The binder covers a surface of helices, strands and proline-rich loops, much of it aromatic or aliphatic, on a response regulator receiver protein from Halobacteria.

Target sequence: MNDHTPDEPVDVLLIEDNPGDVRLTQEAFRATESDISFRVISDGKDAAMYFRQPEDAEPCPDLVLLDLNLPRKDGLAVLEVLEEELDYPPPVLVLSSSSAEEDITASYASAANAYLTKPDAMPEFTSMAEAIERFWIDAAQQPPAPA

Starting design, a three-helix minibinder of 66 residues: SWSEEDWREYYEGPRRNNEAVAEAVRSGLSLLEAIERQIAEMERRGPDSPPRRRLLAQRELALEFQ

The predicted pose of the binder on its target:
Amino acid sequence: MNDHTPDEPVDVLLIEDNPGDVRLTQEAFRATESDISFRVISDGKDAAMYFRQPEDAEPCPDLVLLDLNLPRKDGLAVLEVLEEELDYPPPVLVLSSSSAEEDITASYASAANAYLTKPDAMPEFTSMAEAIERFWIDAAQQPPAPA
Amino acid sequence: SWSEEDWREYYEGPRRNNEAVAEAVRSGLSLLEAIERQIAEMERRGPDSPPRRRLLAQRELALEFQ
Repeated sequence: MNDHTPDEPVDVLLIEDNPGDVRLTQEAFRATESDISFRVISDGKDAAMYFRQPEDAEPCPDLVLLDLNLPRKDGLAVLEVLEEELDYPPPVLVLSSSSAEEDITASYASAANAYLTKPDAMPEFTSMAEAIERFWIDAAQQPPAPA
Repeated sequence: SWSEEDWREYYEGPRRNNEAVAEAVRSGLSLLEAIERQIAEMERRGPDSPPRRRLLAQRELALEFQ
């Protein structure tokens, strides 16, 4: 029987340029029981460069939350970098204010593991955080590091 | 410890699932329909697996936030 519940915080990288949405997301996860460590990147080009760094230079997050609605359509560019540059990408959950078929298709054709409509208010952000917490069961079953 | 095939399935399975979901949506299915079709395909192929569990989590998120 493997122990899949280490005491370390879950490392979440939030890629979001709207400071209000950053705060709402952080507060929503603070209300859950999970111990979560957030890192925030607010510029899509900075996020793309983060994933292009050697893995010794930048730790890989356990989960990426990506706002698709970054300026200059950089959200899709970040997804492309995640697909192209990483052999073992972390799970990526895309947040978007859009339900357009084109955006959903493009997200899944790249690296997205889920496409969520971004909430408008705190109760929905809280519900989203609770649903994502349930999702962490898969993350706790990662294979052991290679010898 | 995990076999080489388990490691490959853990990383390649989600890519295959993503491609199948994208193609199904492109062909006219809703996102939820596409996810559920891929879950059924994974169930046909064998026992519980990390890529299948990830699809189940995606379905829960889609049900709540689509």

All structures and changes in binding described here come from computation, with nothing measured. Each mutant is built on and compared with the incumbent, the best design so far, and its mutations carry forward only if it takes that place. Mutations are always in the binder.

## Mutant 1

Problem: Is predicted binding preserved, improved or reduced following p.Asn18Ile and p.Gln58Leu?

Solution: Reduced. Binder Asn18 (helix 1) and Gln58 (helix 3) hydrogen-bond to the target backbone at Ala112 and Asn113, respectively. Aliphatic replacements cannot do this, a plausible cause, although the mutant cannot be placed reliably.

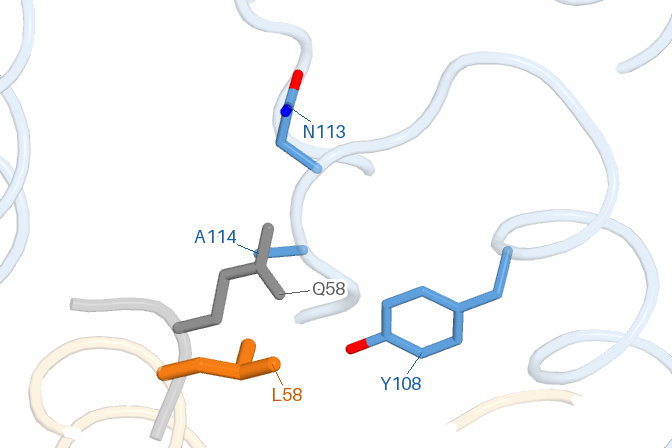
Here p.Gln58Leu appears with the old side chain gray, the new one orange, and target Tyr108, Asn113 and Ala114 blue. Each close-up shows one of several predicted models, with close polar atoms joined by dashes; the text goes by what most predictions agree on, which may be fewer bonds.

## Mutant 2

Problem: Only predicted gains are worth keeping. Does p.Asn18Tyr with p.Leu31Met qualify?

Solution: It doesn't; predicted binding goes down. Tyrosine may be too bulky for Asn18's place against target Tyr108, but Leu31 in binder helix 2 also rests on Tyr108 and nearby Ile104. Either mutation could be responsible, and the new arrangement is uncertain.

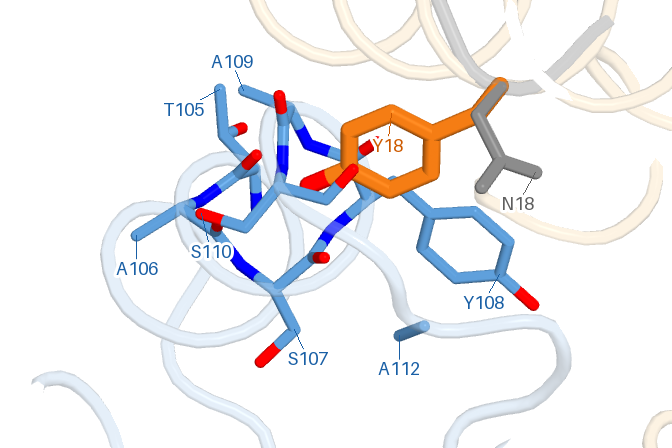
The p.Asn18Tyr mutation is overlaid on the earlier design's pose, near target Tyr108 and Ala112.

## Mutant 3

Problem: Do p.Arg54Trp and p.Gln58Asp impair predicted binding?

Solution: No, they improve it, and this mutant becomes the incumbent. In binder helix 3, Arg54 only grazes target Pro91 and Asn113. Tryptophan lies against both, reaches Trp136 and Ala139, and hydrogen-bonds to Ala139's backbone. Binder Asp58 trades glutamine's bond to Asn113 for one to target Tyr108. Filling a largely nonpolar patch probably helps, but the two mutations share the credit.

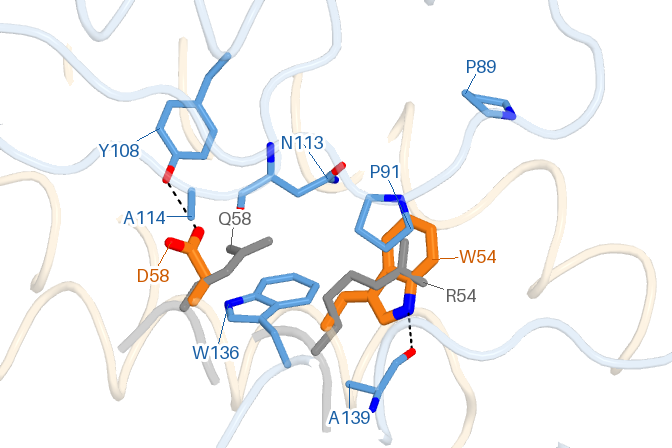
Both p.Arg54Trp and p.Gln58Asp appear among target Pro91, Tyr108, Asn113 and Trp136.

## Mutant 4

Problem: Is modelled binding preserved, improved or reduced after p.Glu19Thr?

Solution: Preserved. Either side chain at this helix 1 position merely brushes target Tyr108, so there seems little to gain or lose.

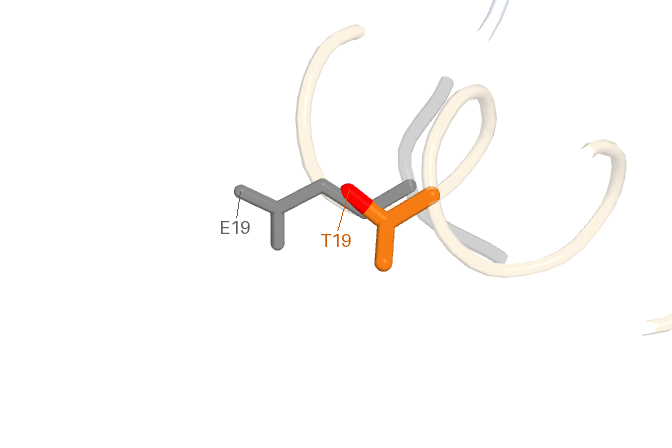
The p.Glu19Thr site has no target residue near enough to draw.

## Mutant 5

Problem: Does p.Trp7Tyr with p.Glu64Gln qualify as an improvement?

Solution: It qualifies; predicted binding rises, giving a new incumbent. Trp7 in binder helix 1 lies along target Pro144, Ala145 and Pro146. Tyrosine keeps a ring against prolines, now Pro143 and Pro146, and hydrogen-bonds to Pro144's backbone. Binder Tyr10 also gains a bond to the backbone of target Gln141. In helix 3, Gln64 gives up a salt bridge to target Arg134, a loss the pair apparently affords.

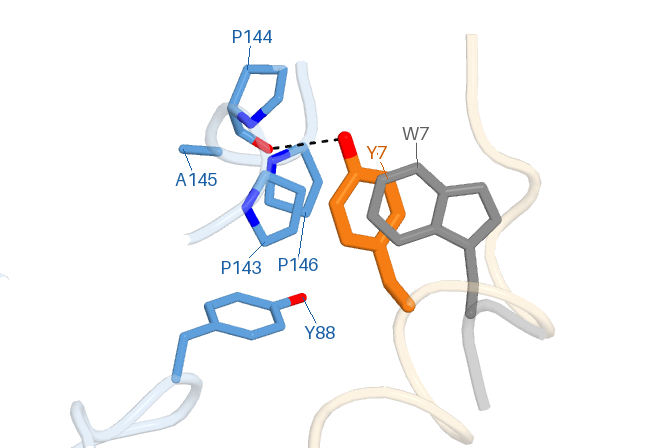
The p.Trp7Tyr mutation sits beside target Pro143, Pro144 and Pro146.

## Mutant 6

Problem: Is p.Trp54Phe expected to impair binding?

Solution: No; predicted binding is left intact, and the incumbent stays. Phenylalanine loses the contact and hydrogen bond with target Ala139 but still meets Pro91, Asn113 and Trp136. This suggests that aromatic packing matters more here than that bond.

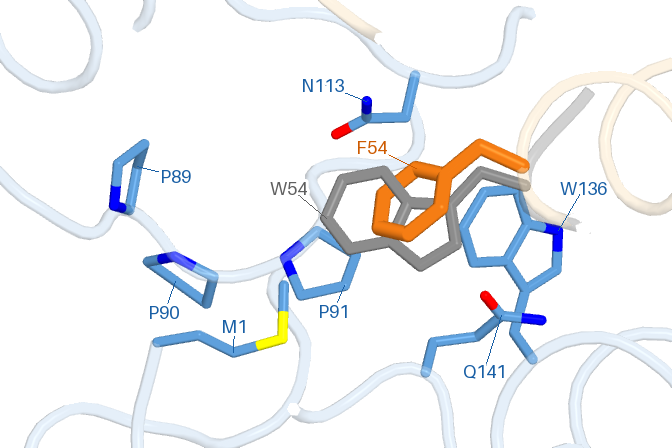
Target Pro91, Asn113 and Trp136 are drawn around p.Trp54Phe.

## Mutant 7

Problem: Do p.Tyr11Glu and p.Ala57Leu preserve, improve or reduce computed binding?

Solution: They reduce it greatly. In helix 1, Glu11 keeps target Tyr88 but loses Pro143, and binder Tyr7 and Tyr10 lose their hydrogen bonds to the target backbone. In helix 3, Leu57 touches target Ala131 and Phe135, whereas alanine touches Phe135 and Trp136. Repulsion from target Asp87 and crowding at position 57 are both possible causes.

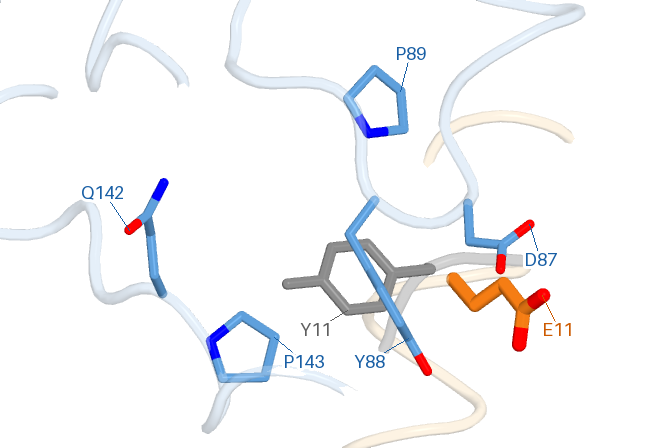
The p.Tyr11Glu mutation appears with target Asp87, Tyr88 and Pro143.

## Mutant 8

Problem: If only gains count, does p.Trp54Tyr with p.Asp58Val qualify?

Solution: It doesn't; predicted binding falls sharply. Binder Tyr54 bonds to the backbone of target Asn113 but loses Pro91 and Ala139, while Val58 forfeits the hydrogen bond to target Tyr108. Since phenylalanine is tolerated at 54, suspicion falls on valine, although tyrosine's hydroxyl could also contribute.

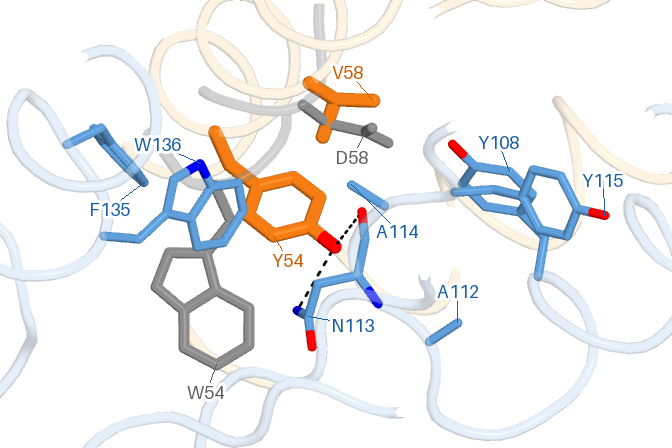
Both p.Trp54Tyr and p.Asp58Val are shown with target Tyr108, Asn113 and Trp136.

## Mutant 9

Problem: Does p.Arg26Ile impair modelled binding?

Solution: Yes, it does. Either residue contacts target Thr105 from helix 1, but binder Ala22 and Val25 now lose target Ala109 and Ile104, respectively. The branched side chain may alter how this helix sits.

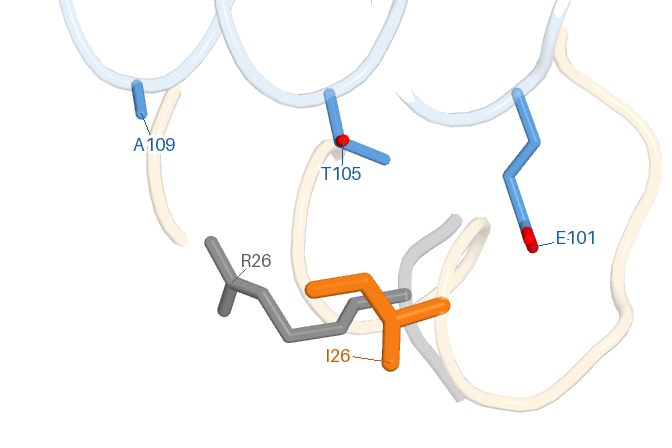
Target Glu101, Thr105 and Ala109 accompany p.Arg26Ile.

## Mutant 10

Problem: Is predicted binding preserved, improved or reduced following p.Tyr11Arg?

Solution: Improved, making this the incumbent. Arginine keeps target Tyr88 and exchanges Pro143 for Asp87, while binder Tyr10 also reaches Tyr88. A positive charge plausibly suits this acidic neighbourhood, consistent with the loss in the Glu11 double mutant, though no salt bridge is modelled.

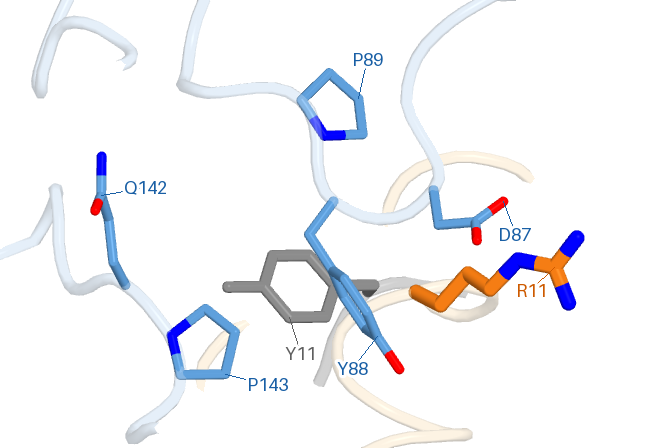
The p.Tyr11Arg mutation is drawn with target Asp87, Tyr88 and Pro143.

## Mutant 11

Problem: Does p.Pro51Ala earn a place by raising predicted binding?

Solution: It does, and the mutant becomes the incumbent. Neither residue holds a lasting target contact, but binder Tyr10 and Asn18 gain hydrogen bonds to the backbone of target Pro89 and Tyr108, respectively. Removing proline from helix 3 may let the binder settle differently; local contacts offer no explanation.

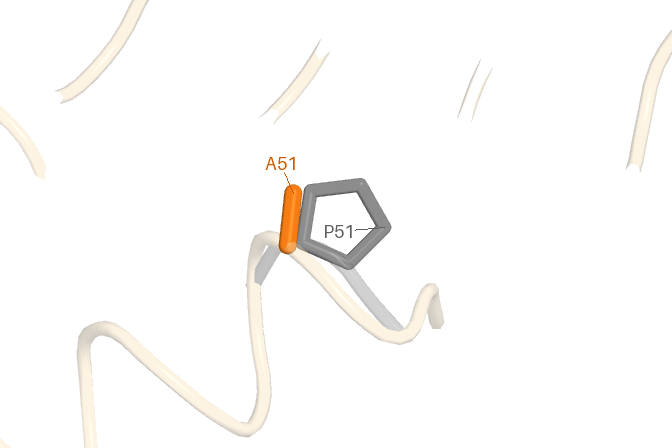
The p.Pro51Ala site appears with no target residue in drawing range.

## Mutant 12

Problem: Does p.Ala57His impair computed binding?

Solution: Yes, it is impaired. Histidine retains alanine's contacts with target Phe135 and Trp136 and adds a bond to Phe135's backbone, but binder Trp54 loses target Ala139. As with Leu57, extra bulk may be unwelcome, even when it brings a hydrogen bond.

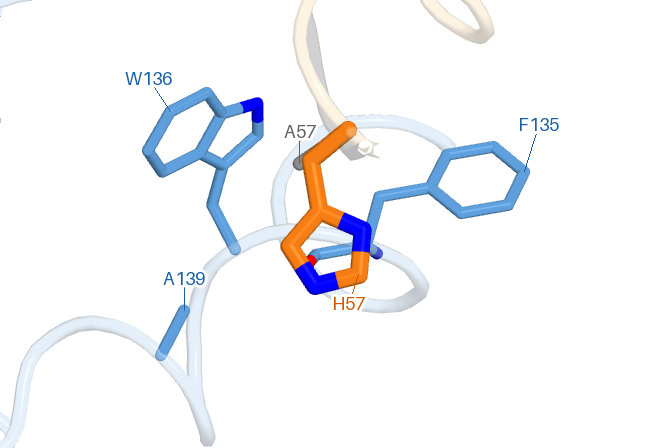
Target Phe135, Trp136 and Ala139 are shown around p.Ala57His.

## Mutant 13

Problem: Does p.Leu61Met preserve, improve or reduce expected binding?

Solution: It preserves it. From helix 3, methionine reaches the same target residues as leucine: Leu116, Ala131 and Trp136. This hydrophobic patch appears to accept either.

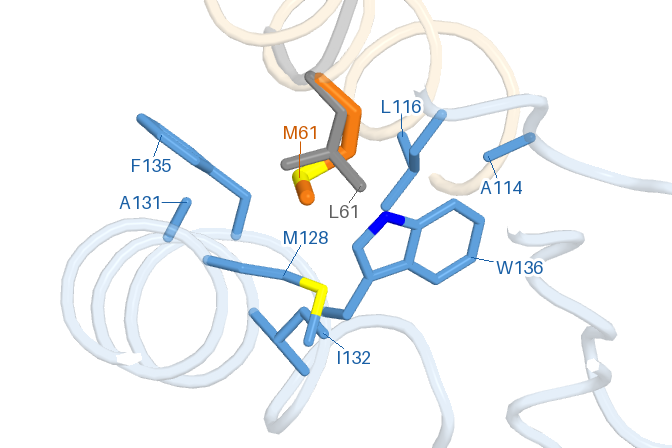
The p.Leu61Met mutation sits among target Leu116, Ala131 and Trp136.

## Mutant 14

Problem: With room only for improvements, does p.Leu61Lys qualify?

Solution: It doesn't; predicted binding drops steeply. No dependable structure emerges, but placing a charge where leucine meets target Leu116, Ala131 and Trp136 probably means stripping away its water with nothing to compensate.

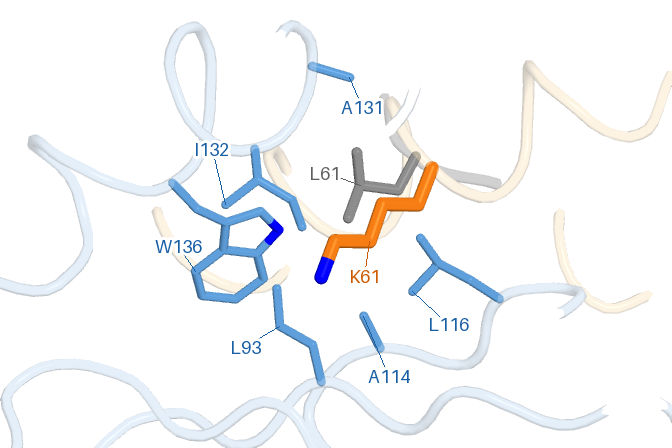
The p.Leu61Lys mutation is superimposed on the earlier design's pose, beside target Leu116, Ala131 and Trp136.

## Mutant 15

Problem: Do p.Leu61Met and p.Ala62Glu impair predicted binding?

Solution: No; it stays about level. Met61 keeps leucine's contacts, and next to it Glu62 skims target Tyr115, where alanine has no stable contact. Binder Phe65 loses target Leu116 and its backbone hydrogen bonding to Thr117; the contacts do not explain why this costs so little.

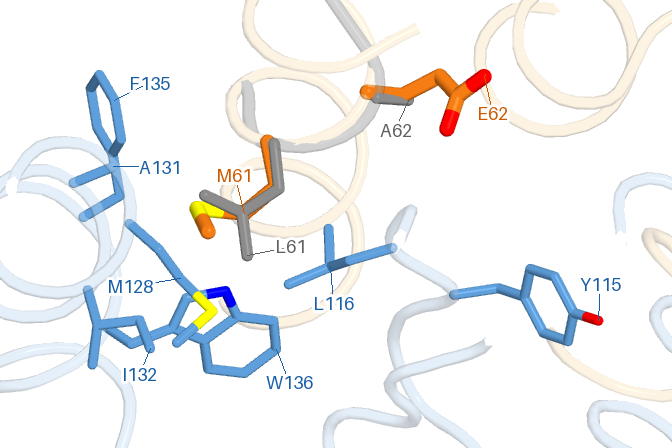
Both p.Leu61Met and p.Ala62Glu appear with target Tyr115, Leu116 and Trp136.

## Mutant 16

Problem: Is modelled binding preserved, improved or reduced after p.Val25Phe and p.Phe65Tyr?

Solution: Reduced. In helix 1, Phe25 keeps target Ile104 but swaps Thr105 for Glu101. In helix 3, Tyr65 bonds to the backbone of target Ser127 and Met128, losing Ala131 and the backbone pairing with Thr117. Either the larger residue at 25 or the hydroxyl at 65 may disturb the fit.

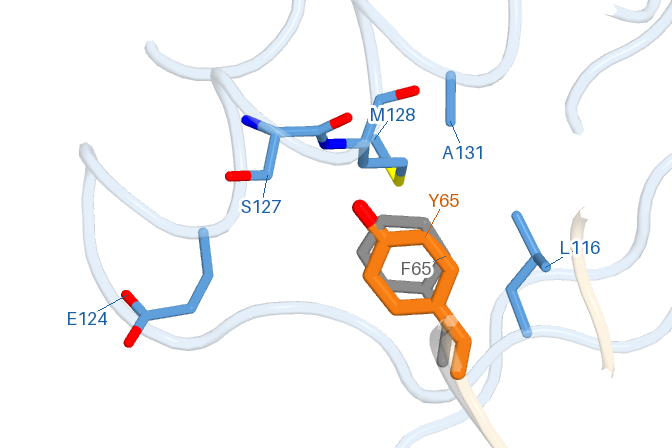
Target Leu116, Ser127, Met128 and Ala131 are drawn beside p.Phe65Tyr.

## Mutant 17

Problem: Does p.Val21Leu qualify as a gain?

Solution: It doesn't; predicted binding is flat. Both aliphatic side chains lean on target Tyr108 from helix 1, and the longer one finds no additional partner.

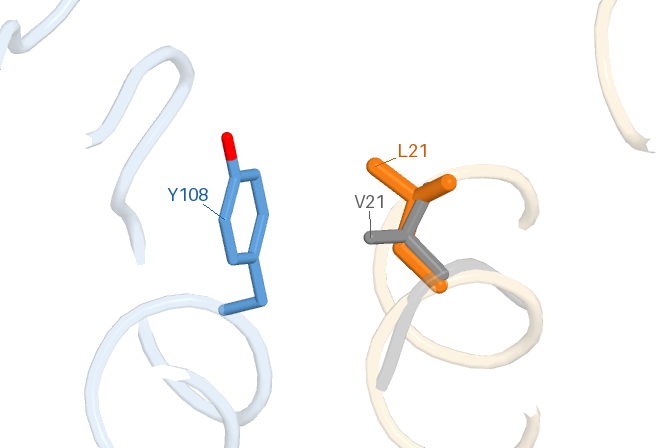
The p.Val21Leu mutation is shown with target Tyr108.

## Mutant 18

Problem: Does p.Ala62Glu alone impair computed binding?

Solution: No; it is left intact. Glutamate again makes only glancing contact with target Tyr115, suggesting a peripheral position. Binder Phe65 loses target Leu116 and its backbone pairing with Thr117, once more without evident cost.

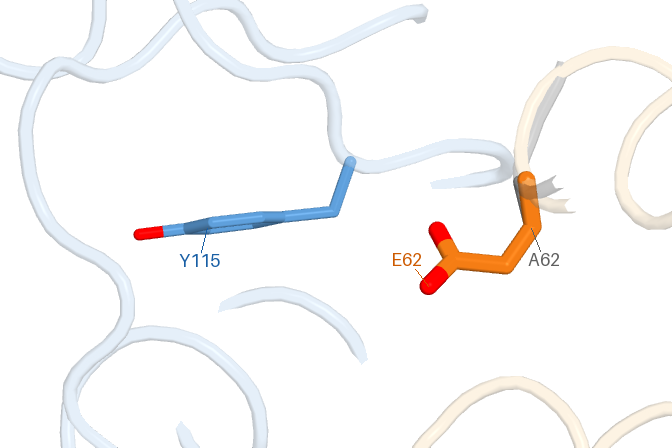
Target Tyr115 appears next to p.Ala62Glu.

## The resulting design

Mutant 11 is best overall, with predicted binding far better than the starting design's. It carries p.Trp7Tyr, p.Tyr11Arg, p.Pro51Ala, p.Arg54Trp, p.Gln58Asp and p.Glu64Gln.

Final sequence: SWSEEDYREYREGPRRNNEAVAEAVRSGLSLLEAIERQIAEMERRGPDSPARRWLLADRELALQFQ

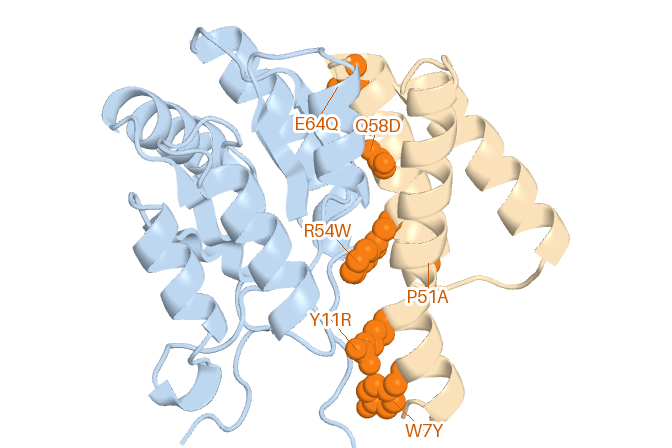
The whole final complex shows the target in pale blue, the binder in pale orange, and side chains that differ from the start as orange spheres.

## What this target wants

Along binder helix 3, the predictions favor tryptophan or phenylalanine at 54 against target Pro91 and Trp136, a small alanine at 57, and leucine or methionine at 61. Paired mutations also support aspartate at 58, bonding to target Tyr108, and keeping phenylalanine at 65. Away from the interface, alanine is preferred to proline at 51.

Along helix 1, they favor arginine at 11 near target Asp87 and arginine over isoleucine at 26. Less directly, they support tyrosines at 7 and 10 against the target's prolines, asparagine at 18 for its backbone, and aliphatic residues at 21 and 25.

The clearest thing to avoid is lysine in the hydrophobic site at 61. The predictions also caution against bulk at 57 and, from double mutants only, against an acid at 11 or giving up the small polar side chains at 18 and 58.